Reading a nanobody interface with an anti-sigma factor antagonist

The target is an anti-sigma factor antagonist from Pseudonocardia, possibly a single domain of it: MHDPDTHSLRQDDPAPLRLDVDDRPDALVLVVGGEIDNTTVDSLREAMDRAVADLGDRHLVLDLAHVEFFGSAGIAVLVEALSGVWATAGAQQPFRIVVDDTRPVLRPIQVSGLESHLRLYSDLADALSGT

The starting binder is a 124-residue nanobody: QVQLVESGGSLVQPGGSLRLSCAASGRDFSVLVMGWFRQAPGKEREFVAAIVWISDRINYADSAKGRFTLSRDNTKNTVYLQMNSLKPDDTAVYYCAALALVQRGGSRRVDEYWGQGTQVTVSS

Folding the sequences together gives this model.
């Protein structure tokens, strides 16, 4: 299932979690696709930790528009991001989050009550501009 | 509403140890993040440590690493800060803080709560 030795032989079986970094002059975009659950979430945390380490003065954008499953592990990552902003003194770089309301991410965020404390955008262009 | 009550602040000698506790109480709430900040006289409030409730991930400020340990008691909505090898620089008012999900009428929202603070003084 997540055995790396079989990746080259499975052309139509995408990885359960896909992570891409789009390294821009004014932002670092972490693009996430697939499933965020207990078995995949540690990979996302590692990618976020690396992104923060490389961030400098740029904005961090977490693009969840292509996420297909978003369980309690996903909520935990968002709470961890809030905690990081809360813990980071005057040099904070708030996370910007892209969600597609046709995907199963926005509603869990709304039901959890987190929406009022997150910077949510409907597409990447808006998240990059901050509008 | 959620109320945070700190205890354990005291006068201790350099090199000593102290344990702070903070209990969250209230109605229809869930803790999301809970932890400690401190403010020394004439300085800005600074982060010390916090725990994310759902994942048990703990973050420490650099000044706390190796000397302070944050822990919790799930059954009491309580966090503890064990402070070892205390230095005069650790003298401050220590504030408990939380992000909590609360039920307000027909809706749920996350609010930030602060305790009244407890004084820690490290002096010979």
């Amino acid at each position: 299932m997540h055995d790396p030795d079989t990746h080259s032989l499975r052309q139509d079986d995408p990885a359960p979690l896909r992570l891409d970094v789009d390294d821009r002059p004014d932002a670092l975009v972490l693009v996430v696709g697939g499933e965020i659950d207990n078995t995949t979430v540690d990979s996302l945390r590692e990618a976020m930790d690396r992104a923060v380490a490389d961030l400098g003065d740029r904005h961090l954008v977490l693009d969840l528009a292509h996420v297909e499953f978003f369980g309690s592990a996903g909520i935990a990552v968002l709470v961890e991001a809030l905690s990081g902003v809360w813990a980071t003194a005057g040099a904070q770089q708030p996370f910007r989050i892209v969600v597609d309301d046709t995907r199963p991410v926005l509603r869990p965020i709304q039901v959890s009550g987190l929406e009022s404390h997150l910077r949510l955008y409907s597409d990447l262009a808006d998240a990059l501009s901050g509008t | 509403q959620v109320q945070l009550v700190e205890s354990g602040g005291s006068l201790v000698q350099p090199g000593g140890s102290l344990r702070l506790s903070c209990a969250a109480s209230g109605r229809d709430f869930s803790v999301l993040v809970m932890g400690w900040f401190r403010q020394a006289p004439g300085k800005e409030r600074e982060f010390v440590a916090a725990i994310v409730w759902i994942s048990d991930r703990i973050n420490y400020a650099d000044s706390a690493k190796g000397r302070f340990t944050l822990s919790r008691d799930n059954t009491k909505n309580t966090v503890y800060l064990q402070m070892n090898s205390l230095k005069p620089d650790d003298t401050a008012v220590y504030y408990c803080a939380a992000l909590a999900l609360v039920q307000r009428g027909g809706s749920r929202r996350v609010d930030e709560y602060w305790g009244q603070g407890t004084q820690v003084t490290v002096s010979s």

The site is mostly helical. One target stretch presents A76, V79, E80, S83, W86 and A87, with R45 and D49 nearby, and another runs from V111 to H117 through the loop residue G113. Numbering is sequential along each chain and follows no antibody scheme.

All structures and binding effects here are predictions, not experimental findings. Each trial swaps binder residues in the baseline, the best design so far.

Q: Can you tell me whether V110A, in CDR3, improves predicted affinity?

A: No, it drops, and the baseline stays. Valine packs against target L114 and H117. Alanine keeps its H117 contacts and adds a backbone hydrogen bond with target G113, but no longer reaches L114, while binder L99 leaves target W86. In this setting, the lost packing seems to outweigh the new bond.

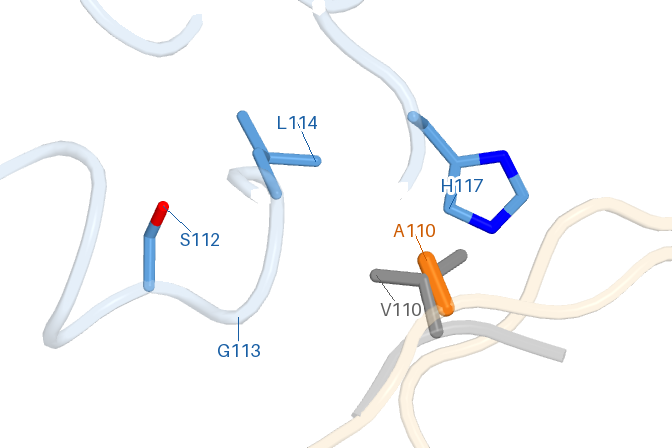
V110A beside target G113, L114 and H117, with the old side chain gray, the new one orange and target residues blue. Throughout, dashed lines are the polar contacts of just the one model drawn; the text counts only contacts that most of the models share.

Q: What consequence does R57M, in CDR2, have for predicted binding?

A: Binding becomes weaker, so arginine stays. Although close to the positive target R45, it forms salt bridges with target D49 and E80. Neutral methionine keeps only the packing on E80. Losing the charge pairing probably costs more than binder F47 and N59 recover through new contacts with target W86 and S83.

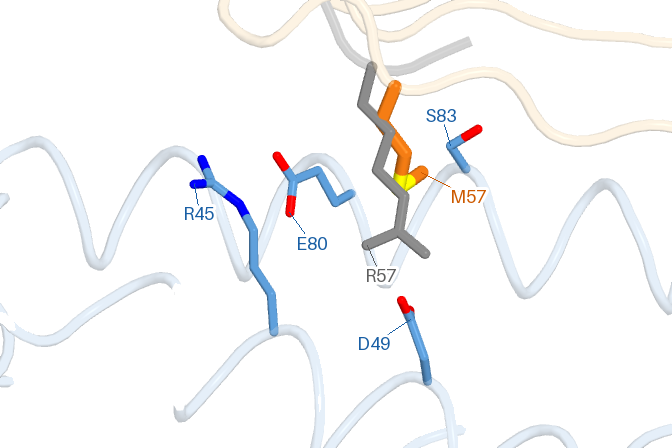
R57M near target R45, D49 and E80.

Q: Is a variant with L32T in CDR1 and R108K and R109K in CDR3 predicted to outperform the baseline?

A: No, it underperforms and is set aside. All three positions only graze the target. Threonine loses a faint contact with target L114, and the lysines keep their charge near target G113. Some contacts even appear elsewhere, so the interface does not explain the decline.

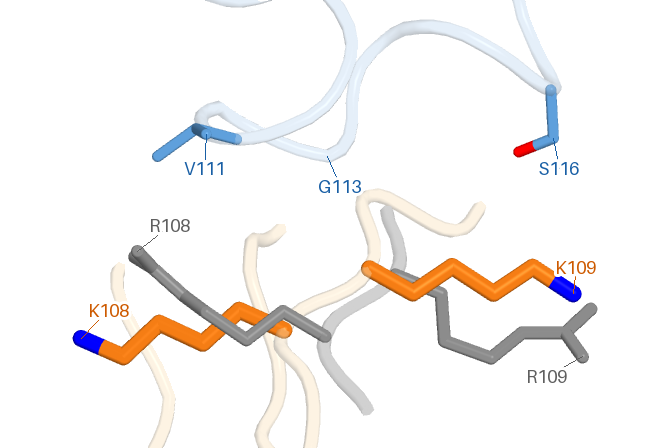
R108K and R109K near target V111, G113 and S116.

Q: If I introduce L101Q in CDR3, does predicted binding go down?

A: No, it goes up, and Q101 joins the baseline. Leucine rests against target G113, whereas glutamine hydrogen bonds to the backbone of target S112. Binder L32 and V110 also gain packing on target V79 and G113. An amide plausibly suits this spot because it can pair with exposed backbone groups, which leucine's side chain cannot.

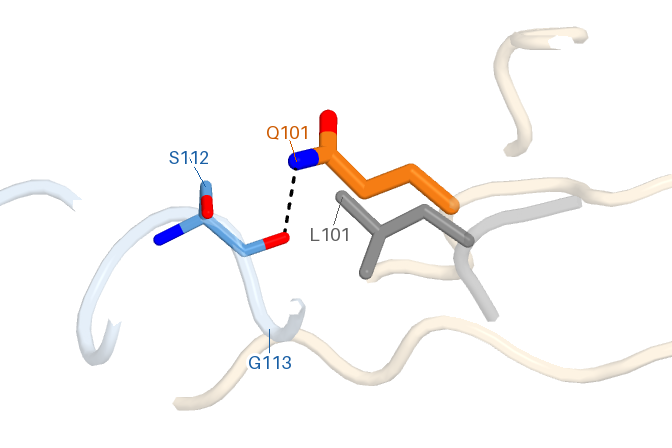
L101Q beside target S112 and G113.

Q: Does combining V33L in CDR1 with L99T and V110N in CDR3 sacrifice predicted binding strength?

A: Yes, heavily, and the swaps are discarded. In the baseline, binder V33 and L99 lie against target W86, and binder V110 against target G113, L114 and H117. The variant has no reliable placement. Disturbing several nonpolar contacts at once may be the trouble, but no single swap can be blamed.

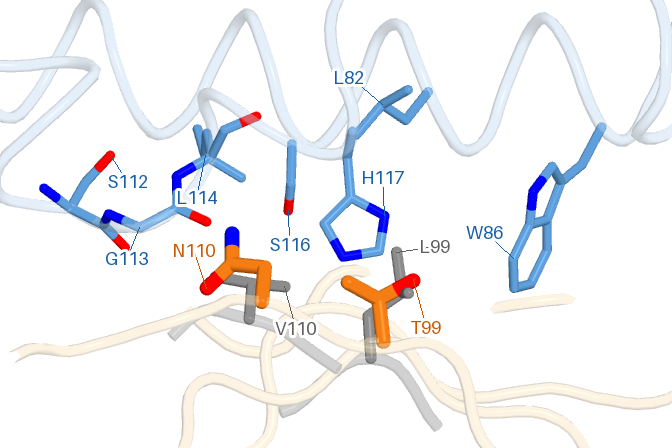
V110N and L99T with target W86, L114 and H117.

Q: If we make A98V in CDR3, do we lose predicted affinity?

A: No, it is about the same, and the baseline is kept. Either residue only brushes target W86, so the extra methyl groups apparently find little to do.

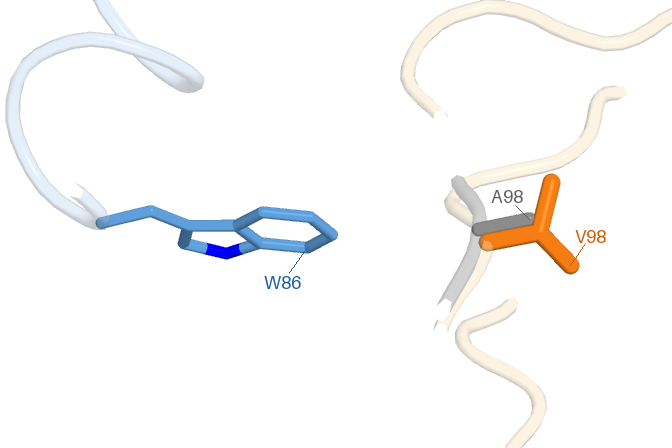
A98V near target W86.

Q: Can you tell me whether A97K, in CDR3, improves predicted affinity?

A: Yes, it improves, and K97 is carried forward. Both residues pack on target W86, while binder E112 stops doing so. Lysine's long chain can lie along an indole ring, and its charge can interact favorably with the ring face. That is a possible reason, though the contacts alone do not explain the gain.

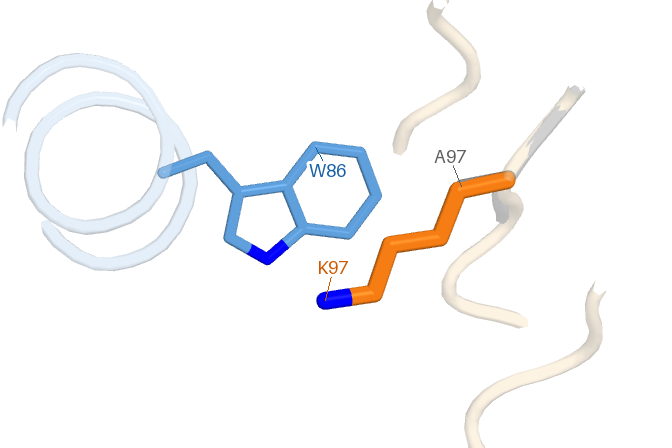
A97K beside target W86.

Q: What consequence does L32H, in CDR1, have for predicted binding?

A: Binding becomes much weaker, and the swap is not kept. Histidine packs on target V79 just as leucine does. Binder E112 gains contact with target H117, but binder Q101 loses its hydrogen bond to the target S112 backbone. Here the polar ring finds no bonding partner and may unsettle an existing bond.

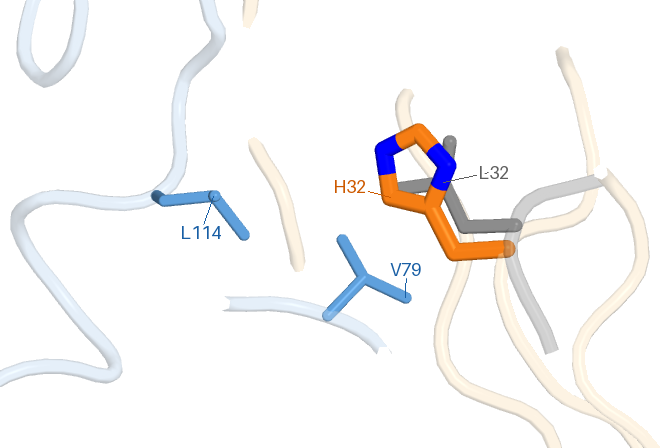
L32H near target V79 and L114.

Q: Is the CDR2 variant V52W predicted to outperform the baseline?

A: No, it falls far short, so valine remains. Valine packs against target E80, and with tryptophan no dependable pose emerges. The large ring probably cannot fit so close to the helix.

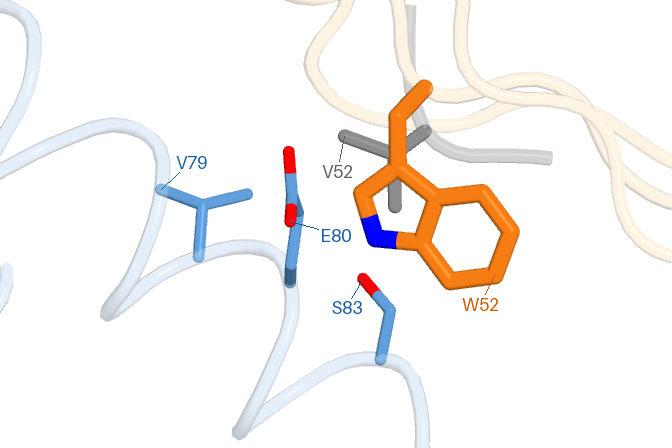
V52W with target V79, E80 and S83.

Q: If I introduce S55N in CDR2 with R108G and R109T in CDR3, does predicted binding go down?

A: Yes, it drops, and the baseline stands. Asparagine preserves serine's hydrogen bond to target E80, position 108 still skims target V111 and G113, and position 109 has no stable contact either way. Two positive charges disappear, but the contacts offer no clear cause.

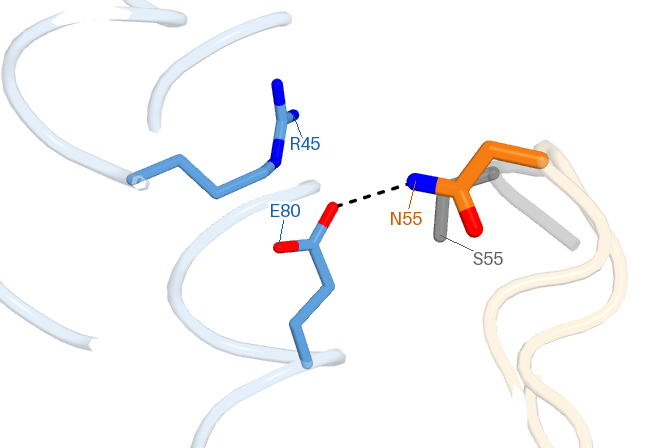
S55N near target R45 and E80.

Q: Does combining L32H in CDR1 with R109T and V110A in CDR3 sacrifice predicted binding strength?

A: No, strength improves, and all three enter the baseline. Histidine now packs on target L114 as well as V79 and hydrogen bonds to the target S112 backbone, while binder Q101 shifts its bond to the target V111 backbone. Alanine gives up valine's packing but has backbone hydrogen bonds with target G113 and H117. Threonine touches the target only lightly.

L32H and V110A each lowered predicted binding alone, on earlier baselines. Perhaps the smaller alanine lets histidine reach L114, and histidine replaces the packing that valine supplied. The credit belongs to the combination.

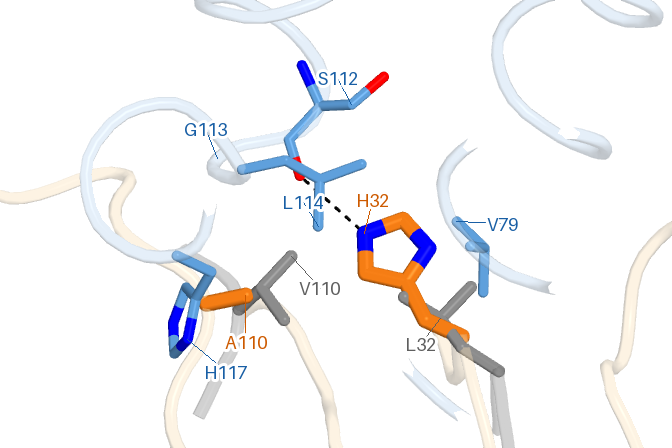
V110A and L32H with target V79, S112, G113, L114 and H117.

Q: If we make R108G in CDR3, do we lose predicted affinity?

A: No, it holds roughly level, and arginine stays. Both residues make only glancing contact with target G113, suggesting that this side chain contributes little to the interface.

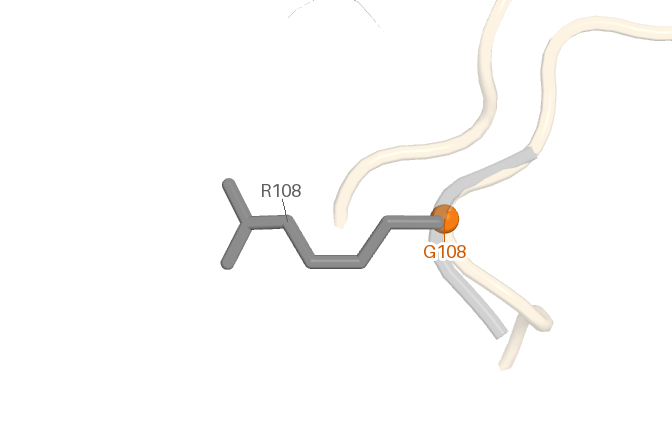
R108G, with no target residue close enough to be drawn.

Q: Can you tell me whether L99R, in CDR3, improves predicted affinity?

A: No, it drops sharply, and leucine is retained. Leucine now packs on target H117, having earlier lain against W86. The arginine variant cannot be placed with confidence. A long, charged side chain is likely a poor match for these largely nonpolar surroundings.

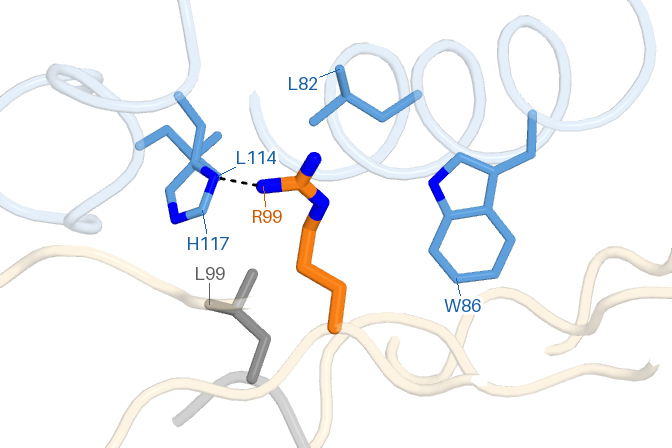
L99R with target L82, W86, L114 and H117.

Q: What consequence does A110T, in CDR3, have for predicted binding?

A: Binding becomes much weaker, so alanine stays. Threonine keeps the backbone bonds, adds hydrogen bonds to the backbone of target S112 and G113, and packs on target L114 and H117. However, binder H32 loses L114, and binder N59 loses its bond to target S83. A branched residue here may compete with H32 for space, so a residue can gain contacts while the design suffers.

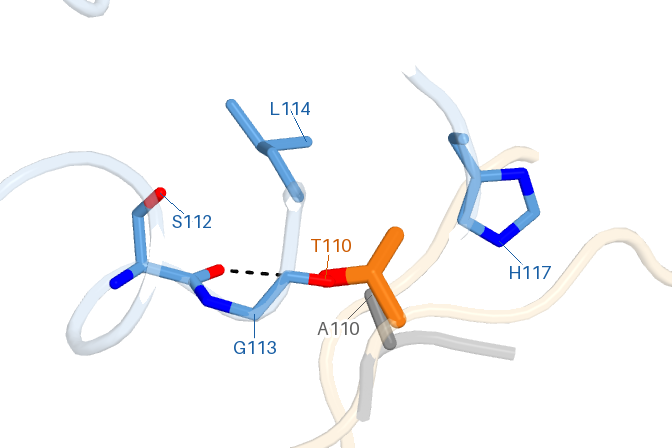
A110T among target S112, G113, L114 and H117.

Q: Is a variant with H32L in CDR1, V52T in CDR2 and K97A in CDR3 predicted to outperform the baseline?

A: No, it does far worse and is dropped. Leucine keeps target V79 but lacks histidine's contacts with target L114 and S112. Threonine still packs on target V79 and E80, and alanine on target W86. Two previously adopted swaps are undone together, which may account for the loss, so V52T cannot be judged separately.

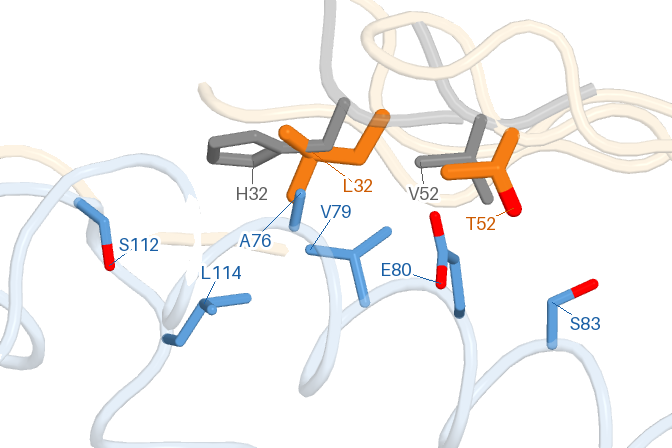
V52T and H32L with target V79, E80, S112 and L114.

Q: If I introduce S55N alone in CDR2, does predicted binding go down?

A: No, it holds about steady, and serine is kept. Either side chain hydrogen bonds to target E80, so a small neutral donor seems sufficient. Contacts shift elsewhere with little net effect.

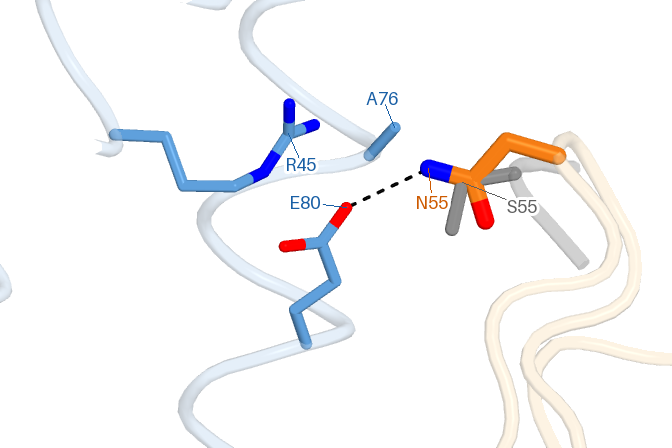
S55N near target R45, A76 and E80.

Q: Does combining S55E in CDR2 with K97D and E112D in CDR3 sacrifice predicted binding strength?

A: Yes, severely, and none is adopted. In the baseline, binder S55 bonds to target E80, binder K97 packs on target W86, and binder E112 grazes that ring. The variant has no trustworthy pose. Glutamate could repel E80, and aspartate lacks lysine's reach and positive charge, but these effects cannot be separated.

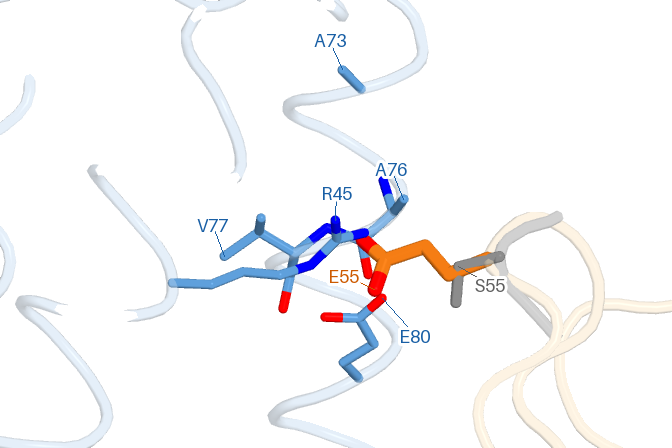
S55E laid onto the earlier design's pose, near target R45, A76 and E80.

Q: If we make A110G in CDR3, do we lose predicted affinity?

A: Yes, it falls steeply, and alanine remains. Glycine keeps the backbone bond with target G113, but its other bond moves from target H117 to S116, and binder D111 takes over H117. Removing the methyl group may loosen the loop and let it slip.

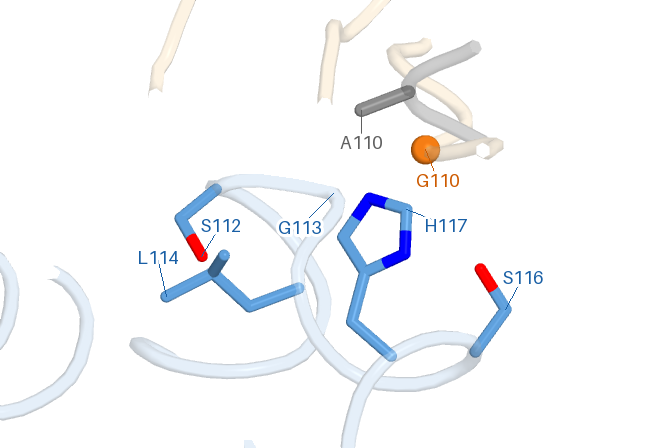
A110G with target G113, S116 and H117.

The best design overall carries L32H, A97K, L101Q, R109T and V110A. It has a confidently modelled interface and is predicted to bind far better than the start: QVQLVESGGSLVQPGGSLRLSCAASGRDFSVHVMGWFRQAPGKEREFVAAIVWISDRINYADSAKGRFTLSRDNTKNTVYLQMNSLKPDDTAVYYCKALAQVQRGGSRTADEYWGQGTQVTVSS

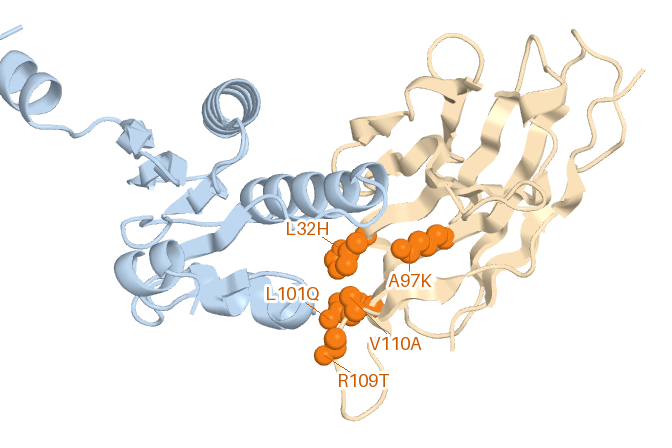
The whole final complex, with the target pale blue, the binder pale orange and side chains that differ from the start as orange spheres.

What does this target want? The predictions favor surrounding target W86 with nonpolar binder residues, namely V33, F37, F47 and A50, together with lysine at 97. Along the same helix, they favor compact valine at binder 52 against target V79 and E80, and a neutral hydrogen bond donor, serine or asparagine, at 55. Arginine is preferred to methionine at binder 57, although its early salt bridges are absent from the final model.

At target V111 to H117, the predictions favor bonding to the backbone, using glutamine at binder 101 and histidine at 32 paired with alanine at 110, in a design that also carries T109. Leucine at binder 99 supplies packing on target H117. Binder positions 98 and 108 appear more forgiving.

The predictions disfavor tryptophan at binder 52, arginine at 99, and either threonine or glycine at 110 once H32 is present. Added acids facing target E80 and W86 are suspect, though only tried together. Above all, binder positions 32 and 110 are best chosen as a pair, since the predicted value of each seems to depend on the other.